A nanobody against a Nitrospira DUF2513 protein

The surface this nanobody covers is mostly helical, with hydrophobic side chains set among charged ones, and it extends onto an N-terminal loop and nearby strands. It belongs to a DUF2513 domain-containing protein from Nitrospira. All structures and effects on binding described here come from computational prediction, and none is a laboratory measurement.

Target sequence: MTMSIAIDRAHIQRVLTALRERGTRCPLESIEGLCSDLTTDQIFLAVDYLTRKGQVCLTLDTDRNYWVQA

Starting nanobody: QWQLVESGGGLVQAGGSLRLSCTASGFTASDYYDGWYRQTAGNEREWVAFIILLDITLYADSVKGRFTISRDNAKNTVYLQMNSLKPEDTAVYYCATTRPGENLGLSWGQGTPVTVSS

This is the structural model for those sequences.
Amino acid sequence: MTMSIAIDRAHIQRVLTALRERGTRCPLESIEGLCSDLTTDQIFLAVDYLTRKGQVCLTLDTDRNYWVQA
Amino acid sequence: QWQLVESGGGLVQAGGSLRLSCTASGFTASDYYDGWYRQTAGNEREWVAFIILLDITLYADSVKGRFTISRDNAKNTVYLQMNSLKPEDTAVYYCATTRPGENLGLSWGQGTPVTVSS
Repeated sequence: MTMSIAIDRAHIQRVLTALRERGTRCPLESIEGLCSDLTTDQIFLAVDYLTRKGQVCLTLDTDRNYWVQA
Repeated sequence: QWQLVESGGGLVQAGGSLRLSCTASGFTASDYYDGWYRQTAGNEREWVAFIILLDITLYADSVKGRFTISRDNAKNTVYLQMNSLKPEDTAVYYCATTRPGENLGLSWGQGTPVTVSS
């Protein structure tokens, strides 16, 4: 059985807005605190989409920490 | 038209290991998101693991340290290595992938059942 589930554009916008309002880079795992109304998978899918569209920057530092900045 | 085929499930004793495979049938393997979900009878599917850009992997707390997701884009295949299996890991496991676009739609396979006996 093949089934498709669309990821909500509102979730993507919710994450983008939170990152823009922060104004500084944010540890990837702390986005759950910024968007406590979203589940972990919804947040990470939104970040992945936004990064591919060039609306946020996802980076890995030398200590292996991931950072996100709008 | 896309199709995802999960394989590698079966019956295993607690403490054992299984390696699940998911091969995309269709034109384009997802380069953006690959993930695994699982479902027990009477419950909604729950997220298990996924891999995104920069090979960032994320795991549900219940499987951290025991499961490893990986992918081979040349083979259009995503793997889930499951070690130290517990009876609570018993479920039908589904791989999911997205296609590029404005809406992130997930496509699912038929699922591969995993039973972990005590």

At the start, the binder's CDR1 meets target L45 and R52, while CDR2 lies along the helix from T40 to R52 and reaches L28, L58 and Y66. CDR3 touches target I7 and Y49, and the framework meets M3, I5 and D41. Each trial alters the working design, the best variant so far, and is compared with it.

Trial 1 makes the swap L53N in CDR2, and predicted affinity stays about level. The leucine touches target T51 and R52 and hydrogen bonds to D48 through its backbone. Asparagine keeps T51 and reaches target L58 but gives up the rest. New contacts elsewhere, including a hydrogen bond from binder N103 to target K53, may compensate. The swap is not kept.

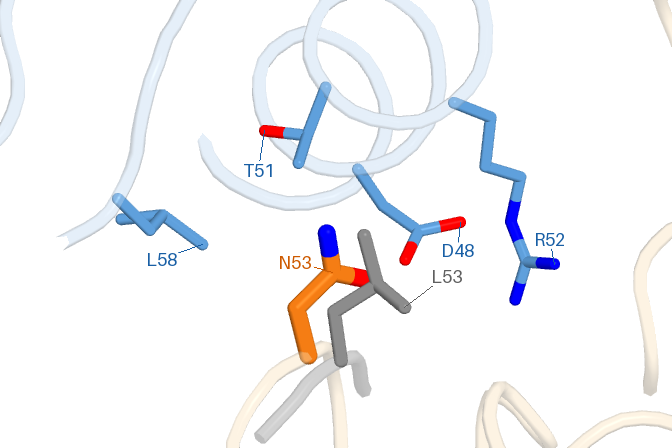
L53N beside target D48, T51, R52 and L58, with the old side chain gray, the new one orange and target residues blue. Only one of the repeated predictions is pictured each time, with dashes for its possible hydrogen bonds; a bond that most other predictions lack is treated as absent in the text.

Trial 2 pairs L106S with S107N in CDR3, and the variant is expected to be a weaker binder. Binder L106 normally rests against target I7, while S107 has no steady partner. Neither new residue can be placed reliably, so the loss of a hydrophobic contact is only a possible explanation. Both swaps are dropped.

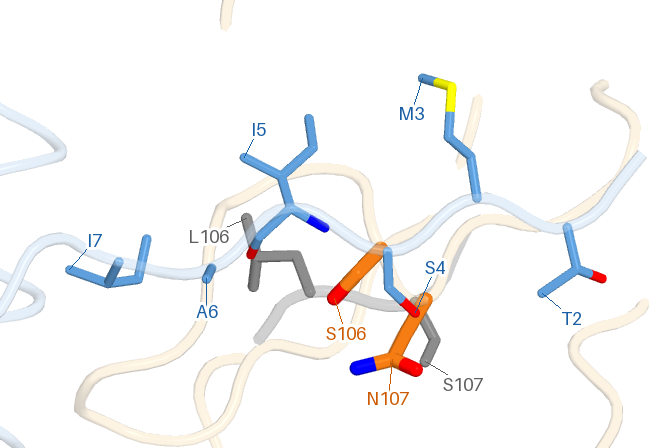
L106S and S107N, overlaid on the earlier design's pose, near target T2 through I7.

In trial 3, G101I and L104I leave the modelled interaction about as strong as before. Position 101 makes no lasting contact with either side chain. At 104, leucine's packing against target I7 and Y49 gives way to a backbone-to-backbone hydrogen bond with I7, perhaps an even exchange. The working design is unchanged.

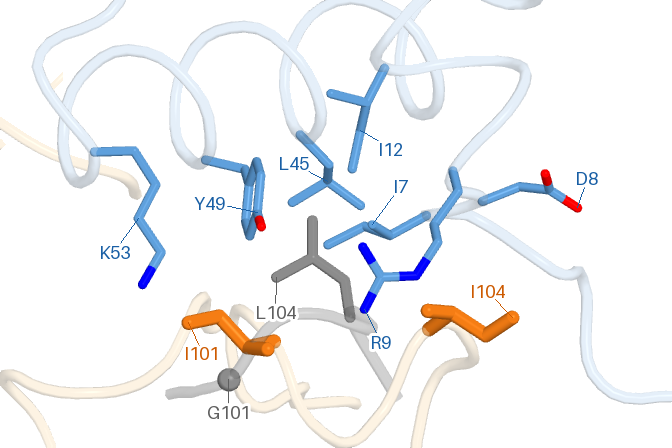
G101I and L104I with target residues including I7, R9 and Y49.

Trial 4 combines Y32F and I56L, with little effect on predicted affinity. Phenylalanine only grazes target R52, where tyrosine lies against it. Leucine at 56 keeps target L28 and Y66 and trades L58 for F44, so its surroundings remain hydrophobic. Neither swap is carried forward.

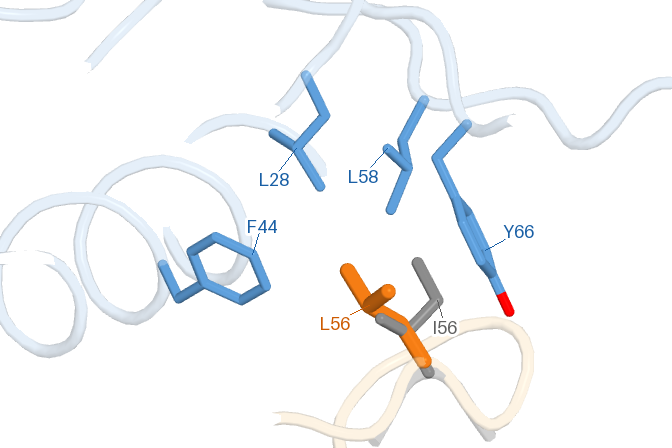
I56L among target L28, F44, L58 and Y66.

Trial 5, Y32W, is predicted neither to stabilize nor to destabilize the complex. Tryptophan leans on target R52 as tyrosine does, and the larger ring finds no additional partner. Tyrosine stays.

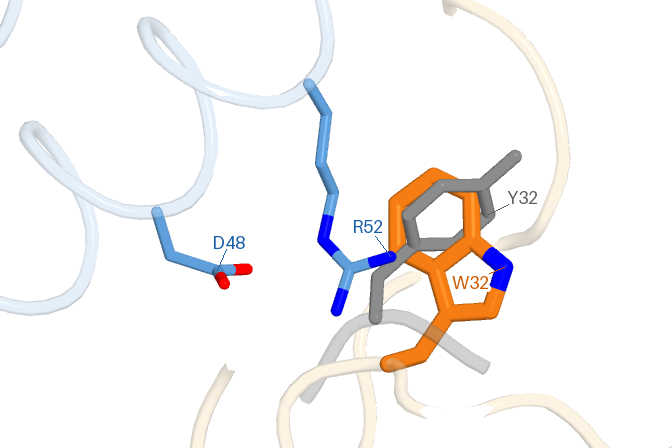
Y32W next to target D48 and R52.

Trial 6 introduces L53V, which is expected to enhance affinity. Valine retains the backbone hydrogen bond to target D48 and the contact with T51, but leaves R52. Elsewhere, binder W108 gains target S4 and binder L58 loses target T40. A compact, branched side chain may sit better against the helix, though the contacts do not clearly explain the gain. V53 enters the working design.

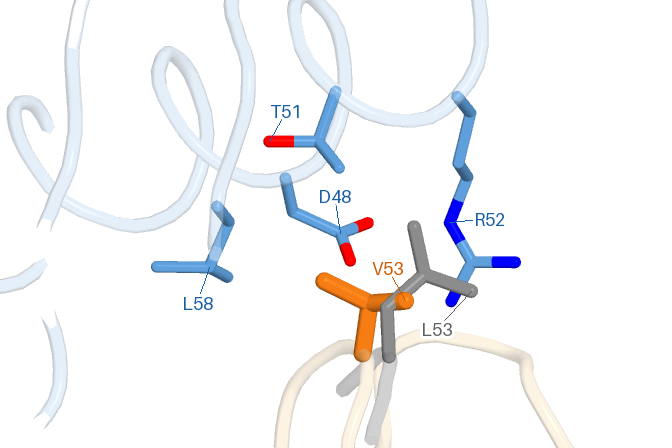
L53V with target D48, T51, R52 and L58.

With Y33A in trial 7, the modelled interaction gets stronger. This CDR1 tyrosine touches target L45, whereas alanine touches D48. Binder F50 now reaches L45, and binder V53 settles against D48 and R52. Removing the ring plausibly lets neighboring residues approach the helix, which would be how a smaller side chain improves packing. The swap is kept.

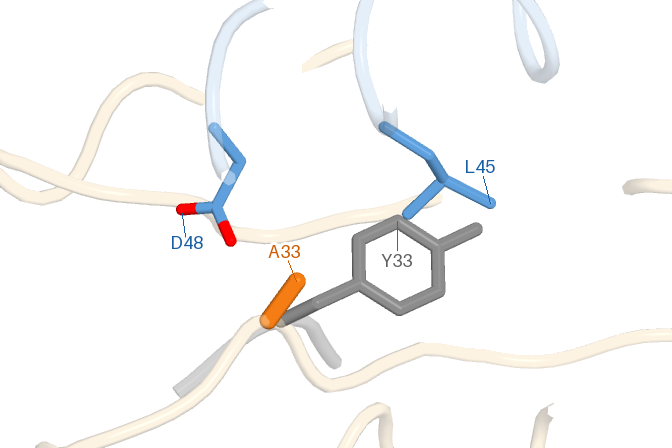
Y33A beside target L45 and D48.

Trial 8 brings T98L and P100D into CDR3, and predicted affinity rises. Position 98 moves from target I7 to L45, a natural partner for leucine. Where proline has no steady contact, aspartate forms salt bridges with target R9 and K53 and both touches and hydrogen bonds to Y49. Binder L106 and W108 lose hydrogen bonds to the target's N-terminal backbone, apparently an affordable cost. The credit cannot be divided between the swaps, and both join the working design.

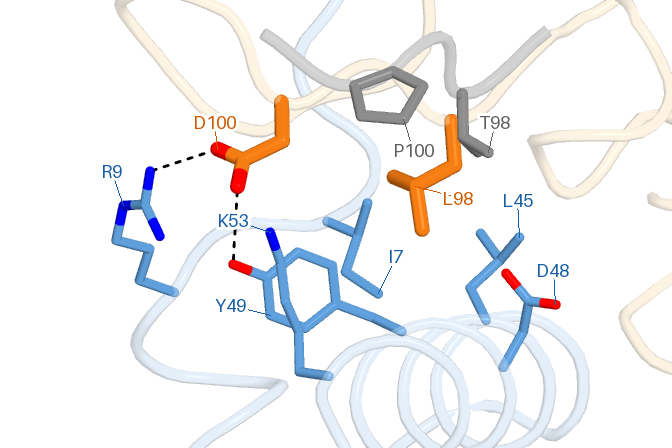
T98L and P100D with target residues including R9, L45, Y49 and K53.

Trial 9, A33M, is predicted to destabilize the complex greatly. Methionine touches target L45 as well as alanine's partner D48, but the backbone hydrogen bond from binder D31 to target R52 disappears. Taken with the tyrosine result, this suggests that bulk at 33 props CDR1 away from the helix. Alanine remains.

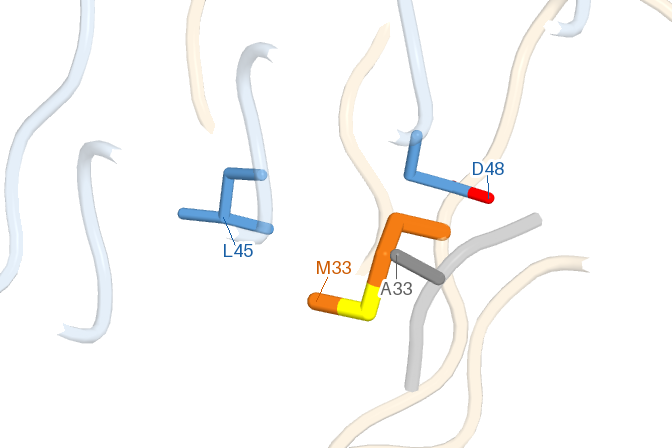
A33M beside target L45 and D48.

In trial 10 the swap is L98P, and predicted affinity falls sharply. Proline loses leucine's contact with target L45 and finds no other. Hydrogen bonds from binder S30 to target R52 and from binder Y37 to target D41 also go, although CDR3 gains backbone bonds to target I5 and I7. Both the missing packing and proline's constrained backbone may contribute. Leucine is retained.

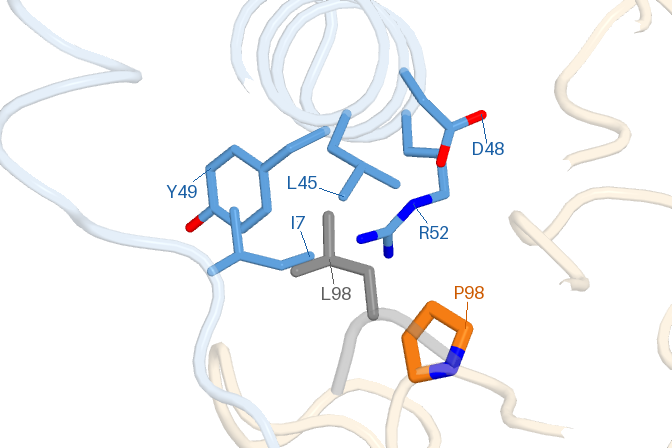
L98P with target I7, L45, D48, Y49 and R52.

Trial 11 joins Y32M to L106T and is expected to give a much weaker binder. Position 32 loses a backbone hydrogen bond to target R52, and position 106 loses its hold on target A6 and L45. Binder S30, A33 and Y37 shed contacts too. As in trial 2, a small polar residue at 106 accompanies a decline, but neither trial isolates it. The pair is discarded.

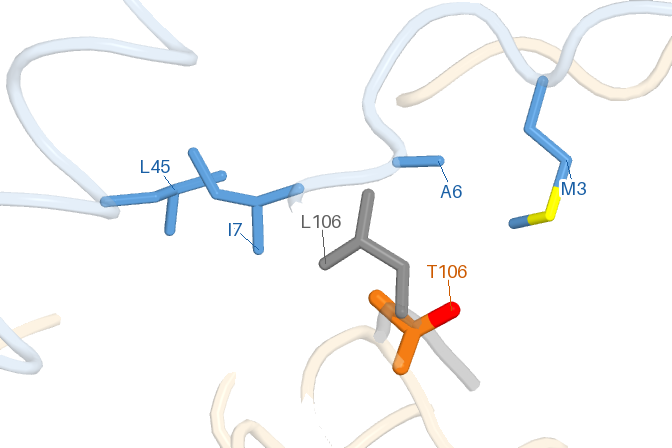
L106T near target M3, A6, I7 and L45.

Trial 12 makes F50L and I56V in CDR2, which together are predicted to stabilize the complex. Leucine keeps target F44 and L45 while releasing D41, and valine keeps target Y66 while releasing L28 and L58. Lost contacts do not explain a gain, though smaller hydrophobic side chains may let this face seat more comfortably. Both swaps pass into the working design.

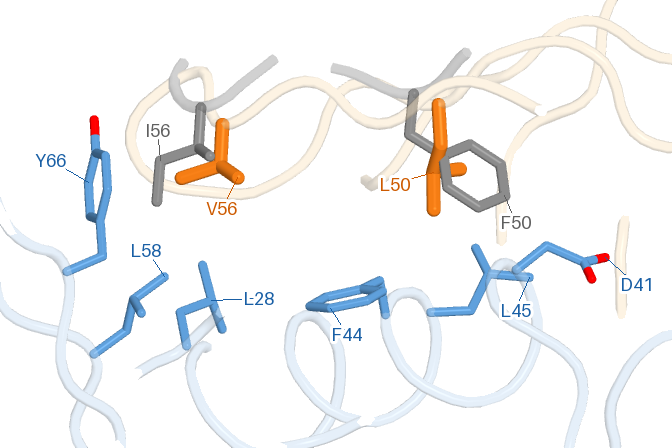
F50L and I56V with target L28, D41, F44, L45, L58 and Y66.

Trial 13, A33V with L104N, is expected to reduce affinity. Valine loses alanine's packing and backbone hydrogen bond with target D48, which binder Y32 now engages. Asparagine leaves the patch of target I7, D8, R9, I12 and Y49 that leucine covers. Crowding at 33, polarity at 104 or both could be responsible, and neither swap is adopted.

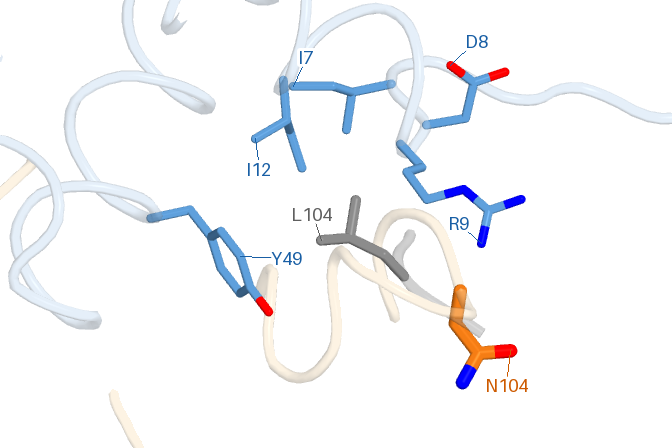
L104N near target I7, D8, R9, I12 and Y49.

After D100F in trial 14, predicted affinity is about the same. The salt bridges to target R9 and K53 and the hydrogen bond to Y49 are replaced by ring packing against Y49, R52 and K53. Aromatic rings can pair well with tyrosine and with long basic side chains, so negative charge seems to be only one way to occupy this site. Aspartate stays.

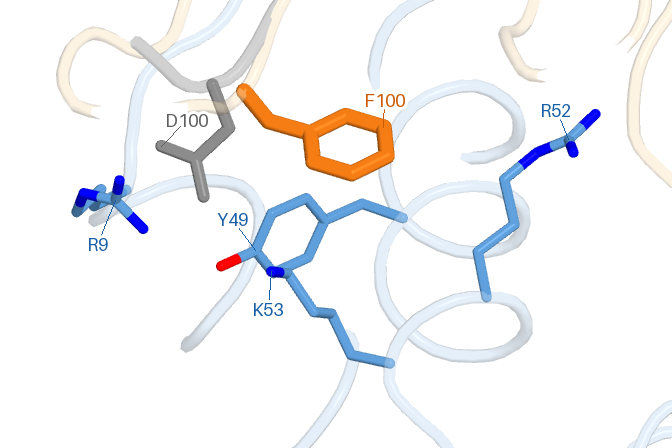
D100F among target R9, Y49, R52 and K53.

Trial 15 combines D31A and L58Y, and the modelled interaction holds steady. Binder positions 30 and 31 lose their backbone hydrogen bonds to target R52, perhaps offset by binder Y32 settling against Y49 and R52. Tyrosine at binder position 58 touches target F44 just as leucine does. The swaps are set aside.

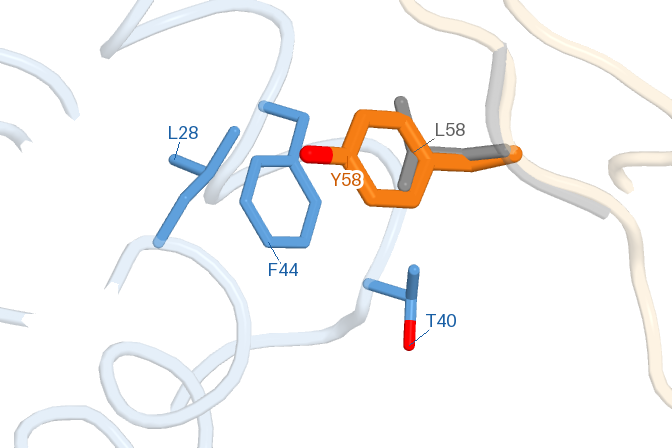
Binder L58Y with target L28, T40 and F44.

Trial 16, D31Y, is expected to bind about as well as the working design. The hydrogen bond to target R52 survives, presumably because it uses the binder's backbone, although the one from binder S30 is lost. D31 is retained.

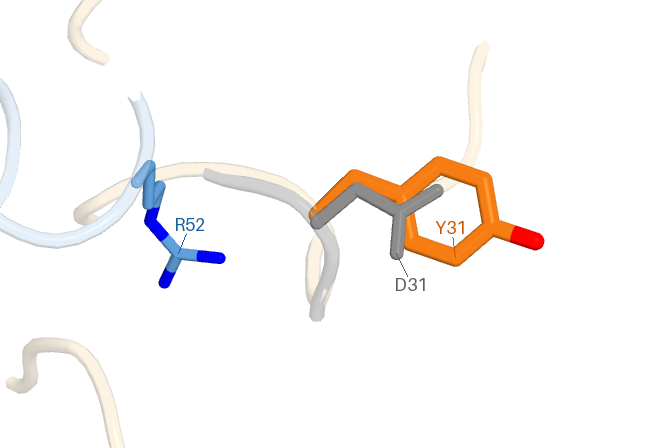
D31Y next to target R52.

Trial 17 makes L104Y, and the modelled interaction gets weaker. Tyrosine covers the same target patch as leucine and adds a hydrogen bond to Y49. However, binder D100 loses its own bond to Y49 and its salt bridge to R9, and binder A33 loses its backbone bond to D48. The ring appears to gain its contact at a neighbor's expense, and leucine stays.

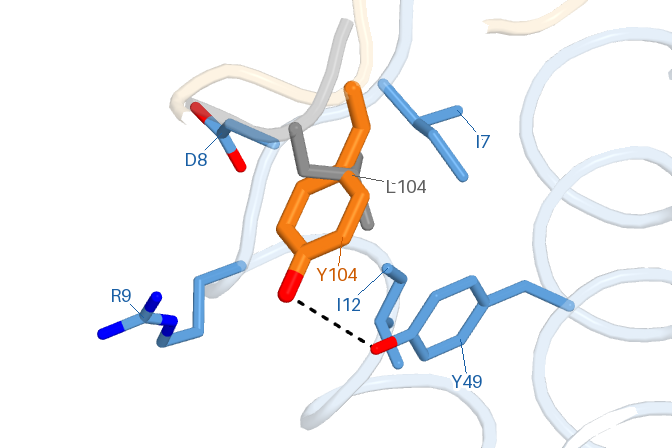
L104Y among target I7, D8, R9, I12 and Y49.

The best design overall is the one from trial 12, carrying Y33A, F50L, L53V, I56V, T98L and P100D. It is expected to be a much stronger binder than the start, and its interface is predicted with confidence.

Final nanobody: QWQLVESGGGLVQAGGSLRLSCTASGFTASDYADGWYRQTAGNEREWVALIIVLDVTLYADSVKGRFTISRDNAKNTVYLQMNSLKPEDTAVYYCATLRDGENLGLSWGQGTPVTVSS

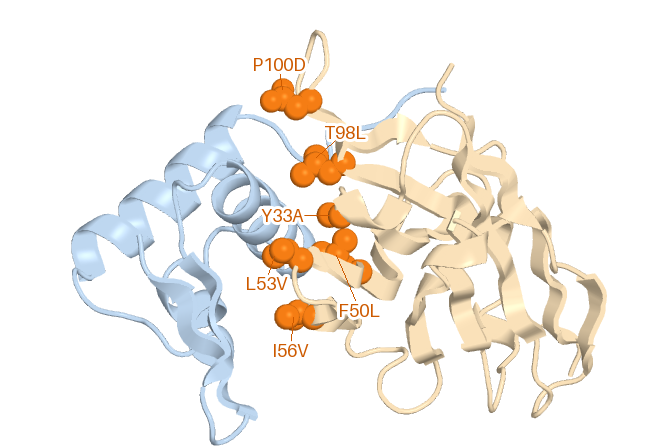
The whole final complex, with the target pale blue, the binder pale orange and side chains that differ from the start as orange spheres.

Against this target, the predictions favor compact side chains along the helix from D41 to R52: alanine at binder position 33, valine at 53, and leucine at 50 together with valine at 56, which reaches target Y66. Backbone hydrogen bonds from binder positions 30, 31, 33 and 53 hold target R52 and D48, while framework Y37 and W47 meet D41. In CDR3, they favor leucines at 98, 104 and 106 to cover target L45, Y49 and I7, and either aspartate or phenylalanine at 100, facing Y49 and K53. Binder positions 31 and 58 appear tolerant, and 32 accepts other aromatic rings. The changes to avoid, by these predictions, are bulk at 33, proline at 98 and tyrosine at 104. Small polar residues at 104 and 106 also look unfavorable, though that evidence comes only from paired swaps.